Q: What surface does this nanobody cover on its target, a response regulator receiver domain-containing protein from the Rhizobium/Agrobacterium group?

Target sequence: MQTRTTVFAVDDDLSVRETLELVIRSAGWRPILFESAQSFLAAAVLTSPCCLLLDVNMPGVNGLDLQGMITTSRSRMPIIFVSGFGDIPMTVRGLKGGALDFLTKPIDTMALLDAVSSAVASSSFSSPRSNCVSHNWMRLAETP

Starting nanobody: EVQLVESGGGLVQAGGSLRLSCVASGIDLDDILLAWYRQPPGNERDWVATISSSLAVYADSVKGRFTVSRDNAKNTLYLQMNSLEPEDTATYYCWDLWDQIWGQGTLVTVSS

The two are predicted to dock like this:
Amino acid sequence: MQTRTTVFAVDDDLSVRETLELVIRSAGWRPILFESAQSFLAAAVLTSPCCLLLDVNMPGVNGLDLQGMITTSRSRMPIIFVSGFGDIPMTVRGLKGGALDFLTKPIDTMALLDAVSSAVASSSFSSPRSNCVSHNWMRLAETP
Amino acid sequence: EVQLVESGGGLVQAGGSLRLSCVASGIDLDDILLAWYRQPPGNERDWVATISSSLAVYADSVKGRFTVSRDNAKNTLYLQMNSLEPEDTATYYCWDLWDQIWGQGTLVTVSS
């Protein structure tokens, strides 16, 4: 079975989401984009392999808040922060909290492609649970 | 095997309160991301709230009226529902994001 990498993105800025979508699709990956942490939580979809591009500074539930919610001892979604100008202290906290990398705005296409490729590769199926949103392929209905 | 069992549903008058429970077995609450959803009669499930060890996030339709909490010693997630309205009538489910497991649901009916 061929599984296409899904790249989730959470960013409240429409122009950033449009840019991310174009770059993600150009790499042959499947983009799923959310305007808020709430919409991500409400619609969370089980899939693997994946990673999450996560805006650091968002109103309400910010990127650090969302990172803390979705990171557990059993499962770690690969997270790459997307940091605006002046957000370095928050980005450092996110890296210490387990994020794999960060990207600065405006998004550099090559930097994005490299970061995502590296994050997905380091999060392969070697763990007992999938490194992204858990999927039950090892149950009777893995694949099916 | 992870299992989630909801309870506490029932009939309540508008303006009233009700507390739902979700008991988890086969896994510690600290190791999962849990949420409440609800399915109104004849409609699709709607997200209500998500809770982790550090933060709770609510849908706009319930913010200020509903509160999630957890008791790790009892391995139980709670949904406290206040100021209930007929539009809150639904079957309420708890859900484990990482294992993709739903409970059986508990029916809440709010009469005017």

A: It covers a largely hydrophobic helical patch, including target L41, M69 and I70, and a neighboring loop carrying S73 and R74. Numbering runs sequentially along each chain, without an antibody scheme. All structures and binding effects here are computed, and none has been checked by experiment.

Q: Each round alters the parent, the best binder so far. The first swaps are W98I and Q100K in CDR3. W98 rests on target I70, S75 and M77, while Q100 grazes L46, V133 and S134. Is predicted binding stronger or weaker?

A: Weaker. The variant has no reliable pose. Isoleucine may cover too little of the surface under the tryptophan, but the lysine could also be responsible.

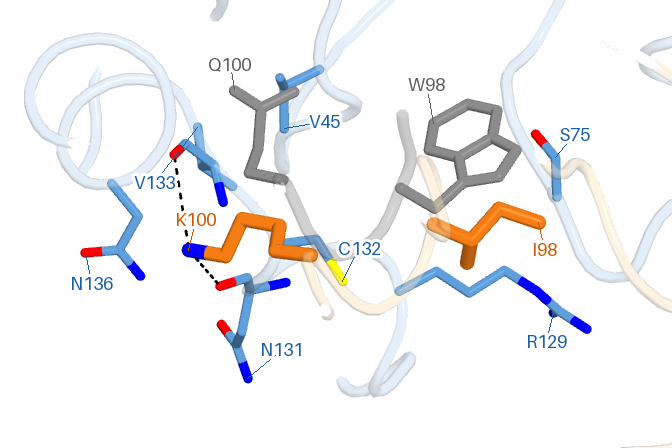
W98I and Q100K near target S75 and V133, with old side chains gray, new ones orange and target residues blue. Only one of the repeated predictions is pictured each time, with dashes for its possible hydrogen bonds; the text follows the consensus of the predictions, so the two can differ.

Q: Next come S54Y and W98R. S54, in CDR2, only brushes target G68, and W98 lies on I70, S75 and M77. Is this variant modelled as a poorer binder than the parent?

A: Yes, a much poorer one, with no dependable placement. Arginine plausibly suits neither the greasy I70 and M77 nor the nearby positive R74, though the bulky tyrosine may contribute.

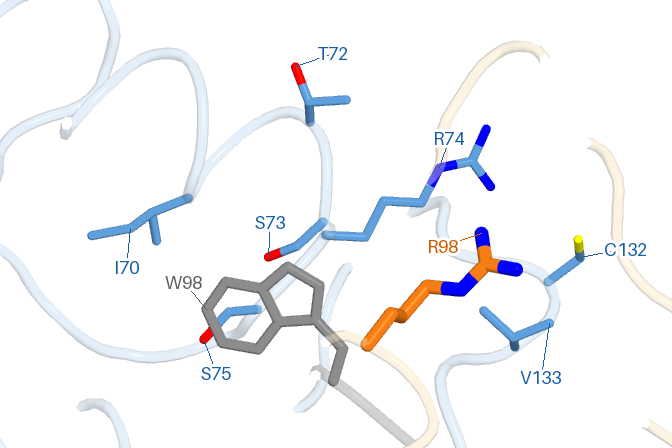
W98R with target I70, R74 and S75.

Q: D31, in CDR1, hydrogen-bonds to target S73 and leans on R74, while Q100 sits at the fringe. Do D31Q and Q100N enhance predicted binding?

A: No, they reduce it. Q31 keeps the R74 contact but loses the hydrogen bond, and N100 just reaches target N131. The pose shifts, and binder L97 leaves target A44. Either swap could cause that movement.

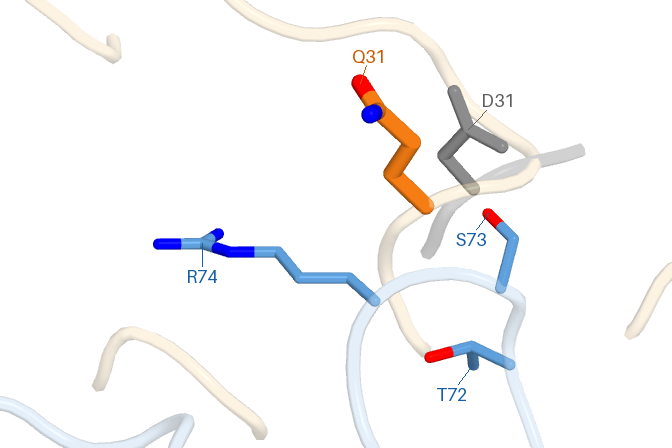
D31Q beside target T72, S73 and R74.

Q: Q100L comes alone, replacing the glutamine that skims target L46, V133 and S134. Is that a predicted gain, a loss or neutral?

A: A loss, and the pose becomes uncertain. The glutamine's faint contacts do not explain this, but simply adding a greasy side chain here appears unhelpful.

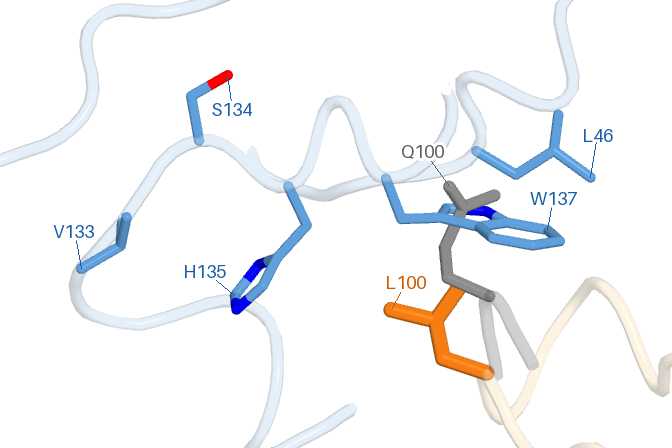
Q100L near target L46, V133 and H135.

Q: V57, in CDR2, nestles among target Q38, L41, V61 and M69, and W98 covers I70, S75 and M77. Is modelled binding preserved, improved or reduced after V57Y and W98V?

A: Greatly reduced, with no trustworthy pose. Tyrosine may overfill the valine's niche while the change at 98 leaves a gap, and the effects cannot be separated.

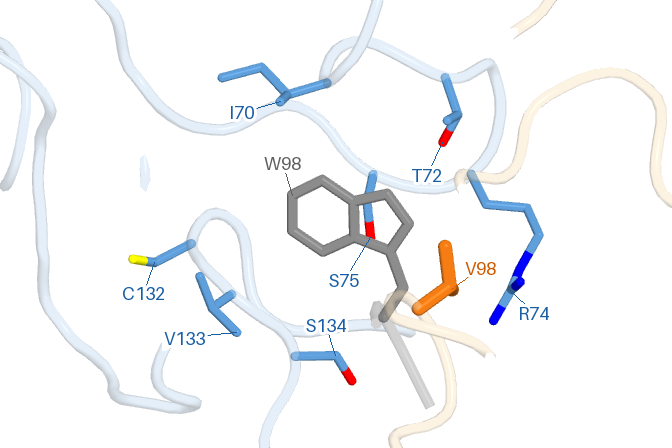
W98V overlaid on the parent's pose, near target I70, R74 and S75.

Q: D31 bonds to target S73, and D99, in CDR3, forms a salt bridge with R74. With D31S and D99E, is predicted binding stronger or weaker?

A: Neither; about equal. S31 makes a backbone hydrogen bond with target T72 and still touches R74, while E99 keeps the bridge. Similar polar contacts seem to stand in for the old ones. The parent stays.

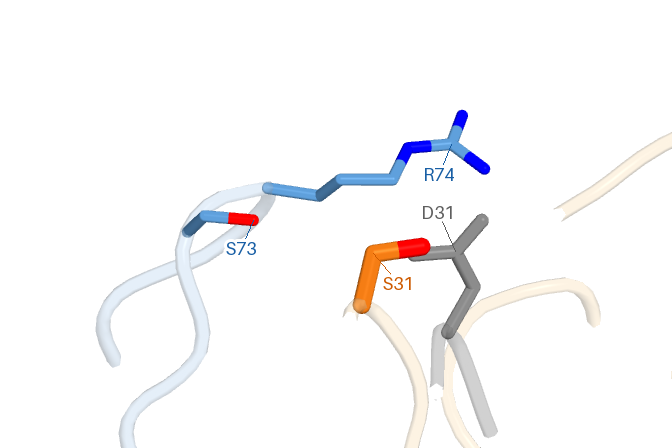
D31S beside target S73 and R74.

Q: T50, in CDR2, sits against target L41 and M69. Is the T50F variant expected to be a poorer binder?

A: Yes, far poorer, and it finds no convincing pose. This swap stands alone, so position 50 is sensitive. Its neighbors are hydrophobic, but they probably leave no room for a ring.

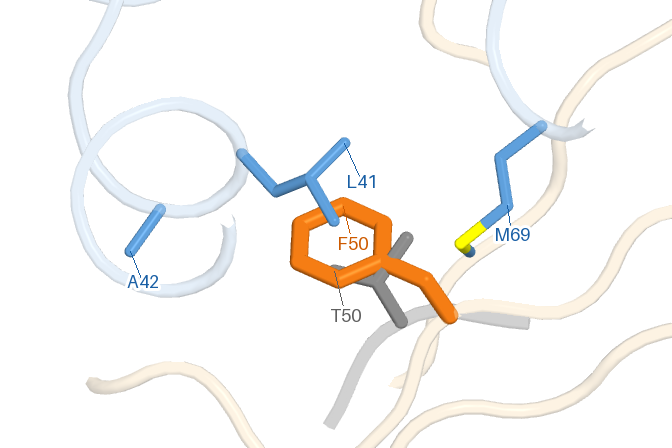
T50F with target L41, A42 and M69.

Q: L33, in CDR1, touches target I70, and L55, in CDR2, lies along D65 and M69. Do L33N and L55F enhance modelled binding?

A: No, they reduce it sharply, leaving the placement unresolved. A polar amide is a likely mismatch for I70, and a rigid ring may fit badly at 55. Either could account for the drop.

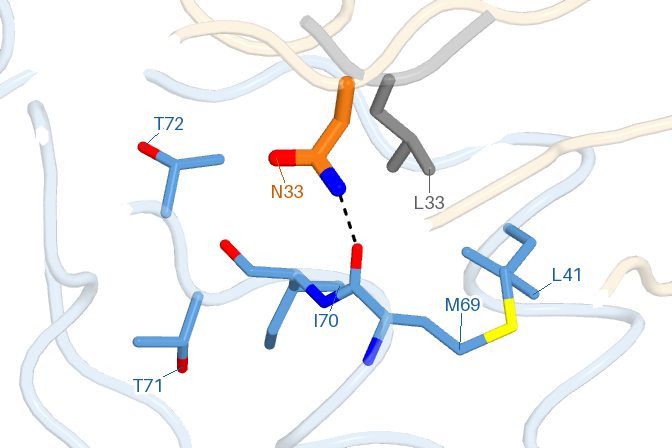
L33N near target L41, M69 and I70.

Q: Now V57Y is paired with W98T, again replacing the valine by target L41 and V61 and the tryptophan over I70 and M77. Is the prediction gain, loss or neutral?

A: A large loss, without a credible pose. Threonine at 98 does no more to rescue the pair than valine, but both variants carry Y57, so the cause remains ambiguous.

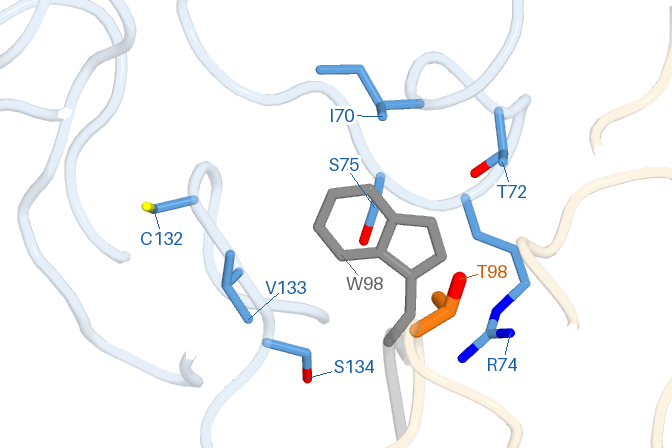
W98T overlaid on the parent's pose, near target I70, R74 and S75.

Q: L55 contacts target D65 and M69, while Y58, also in CDR2, has no lasting contact. Following L55M and Y58W, is predicted binding preserved, improved or reduced?

A: Improved, and this becomes the parent. M55 keeps the same partners, and W58 still makes no steady contact. Binder D96 gains a salt bridge with target R74, while D31 trades its R74 contact for a hydrogen bond to the S73 backbone. Flexible methionine may let the binder settle better, although W58 could act indirectly.

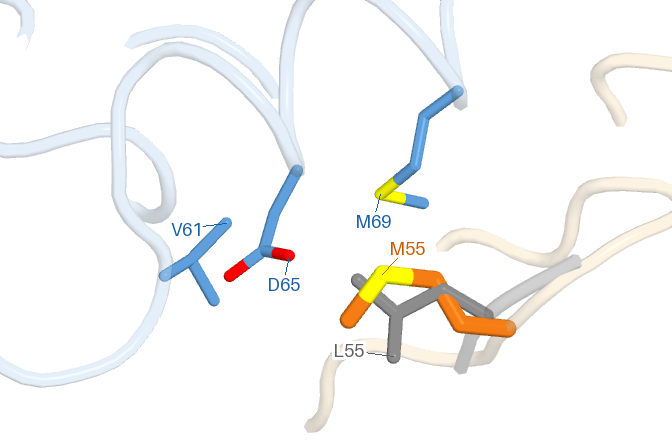
L55M with target V61, D65 and M69.

Q: In this parent, I27 in CDR1 hardly reaches target R74, and L97 in CDR3 rests on A44 and L46. Do I27V and L97W make computed binding stronger or weaker?

A: Stronger, and both swaps carry forward. V27 settles against R74. W97 spreads over target F40, L46, I70 and M77 and hydrogen-bonds to the L41 backbone. Binder L33 gains contact with M69, and W98 bonds to the I70 backbone, while D31 loses its S73 backbone bond and binder W95 leaves target W137. The large indole probably fills hydrophobic space that leucine cannot, though neither swap is tested alone.

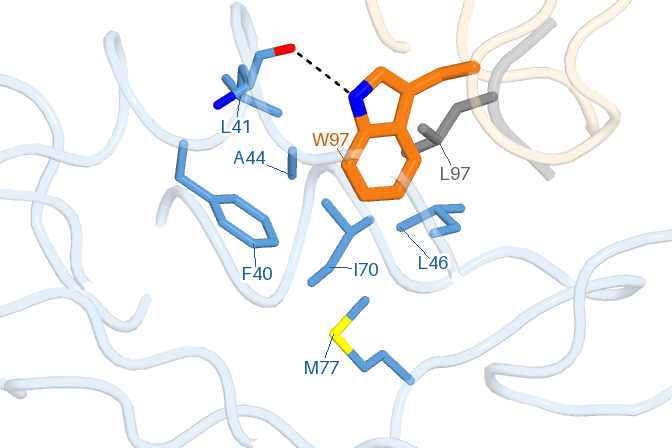
L97W among target F40, L41, L46, I70 and M77.

Q: T50 now touches target L41, and V57 remains among Q38, L41, V61 and M69. Do T50S and V57P give a poorer binder in the model?

A: Yes, a far poorer one, with no settled pose. Serine gives up a methyl group beside L41, and proline may distort the backbone at 57. Either could loosen the fit.

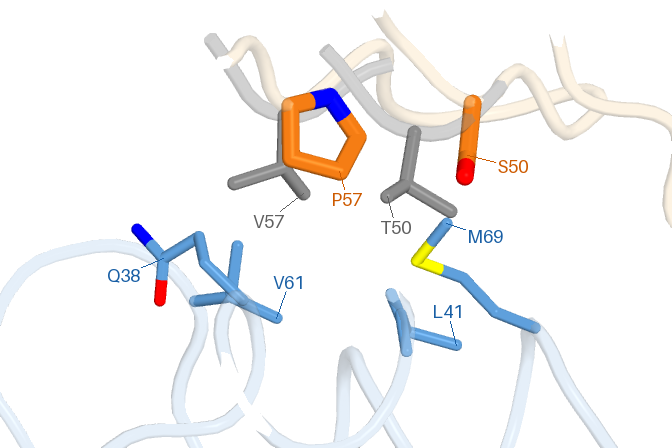
V57P and T50S near target Q38, L41, V61 and M69.

Q: Q100 now only grazes target L46. Does Q100P enhance predicted binding?

A: Yes, it enhances binding and joins the parent. P100 rests against target H135, although binder D99 loses its salt bridge with R74. Leucine, and the variants with lysine or asparagine, fare worse here on an earlier parent, so the benefit may come from proline stiffening CDR3 more than from hydrophobicity.

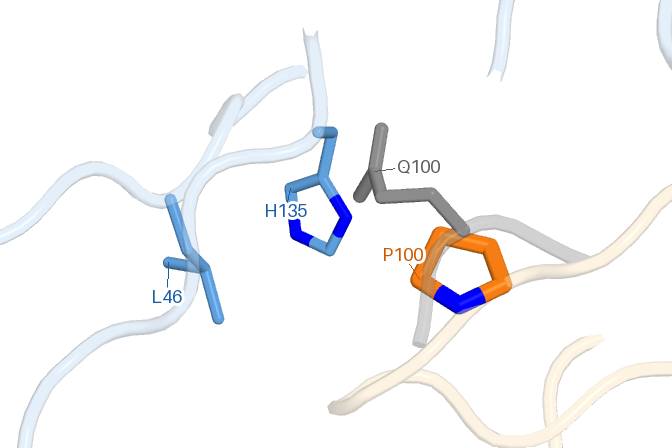
Q100P with target L46 and H135.

Q: L33 lies on target M69 and I70, and T50 on L41 and M69. Are L33V and T50D a modelled gain, a loss or neutral?

A: A large loss, with no reliable pose. Aspartate would probably bury a charge against nonpolar side chains, and the shorter valine may fall short of I70. Their shares are unknown.

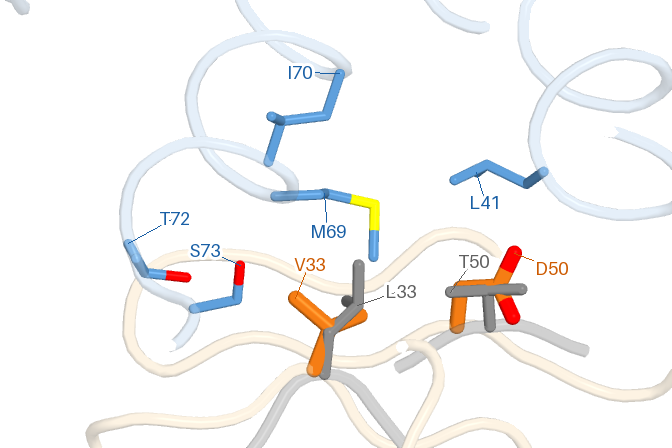
L33V and T50D near target L41, M69 and I70.

Q: I101, in CDR3, makes no consistent contact with the target. Is predicted binding preserved, improved or reduced following I101M?

A: Preserved. Methionine makes no consistent contact either, which likely explains the indifference. The parent keeps its isoleucine.

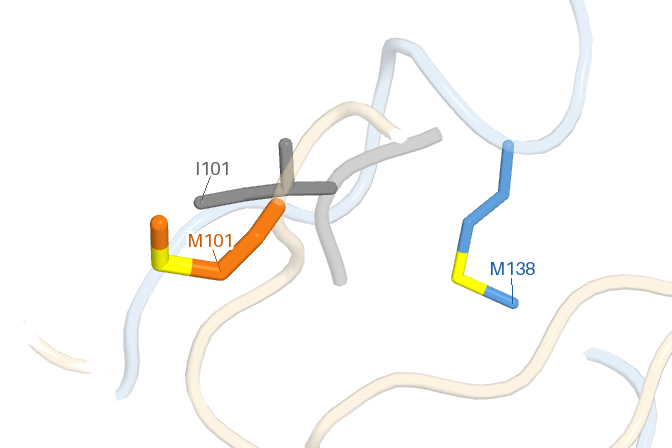
I101M with target M138.

Q: Which design comes out best overall?

A: The one carrying I27V, L55M, Y58W, L97W and Q100P. It is predicted to bind far better than the start, with a confidently modelled interface.

Its sequence: EVQLVESGGGLVQAGGSLRLSCVASGVDLDDILLAWYRQPPGNERDWVATISSSMAVWADSVKGRFTVSRDNAKNTLYLQMNSLEPEDTATYYCWDWWDPIWGQGTLVTVSS

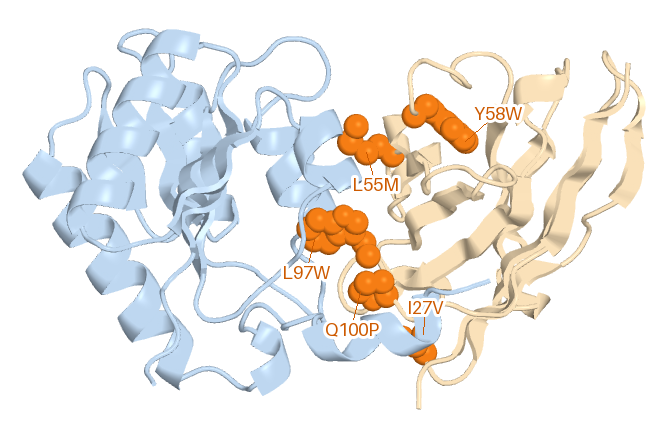
The final complex, with the target pale blue, the binder pale orange and side chains that differ from the start as orange spheres.

Q: What does this target want from a binder?

A: The predictions favor broad aromatic cover from CDR3, with W97 over target F40, L41, L46 and I70, and W98 over I70 and M77. Each also hydrogen-bonds to the target's backbone. Around target L41 and M69, they favor compact T50 and V57, flanked by aliphatic L33 and flexible M55. Framework Y37 and W47, never varied, hold target A42.

At the edges, they favor a small hydrogen-bonding residue at 31 near target S73, an acid such as D96 facing R74, and proline at 100 beside H135.

The clearest things to avoid are phenylalanine at 50 and leucine at 100, each predicted to weaken binding alone. Replacing W98, L33 or V57, or putting serine or aspartate at 50, also looks unfavorable, though that evidence comes only from paired swaps.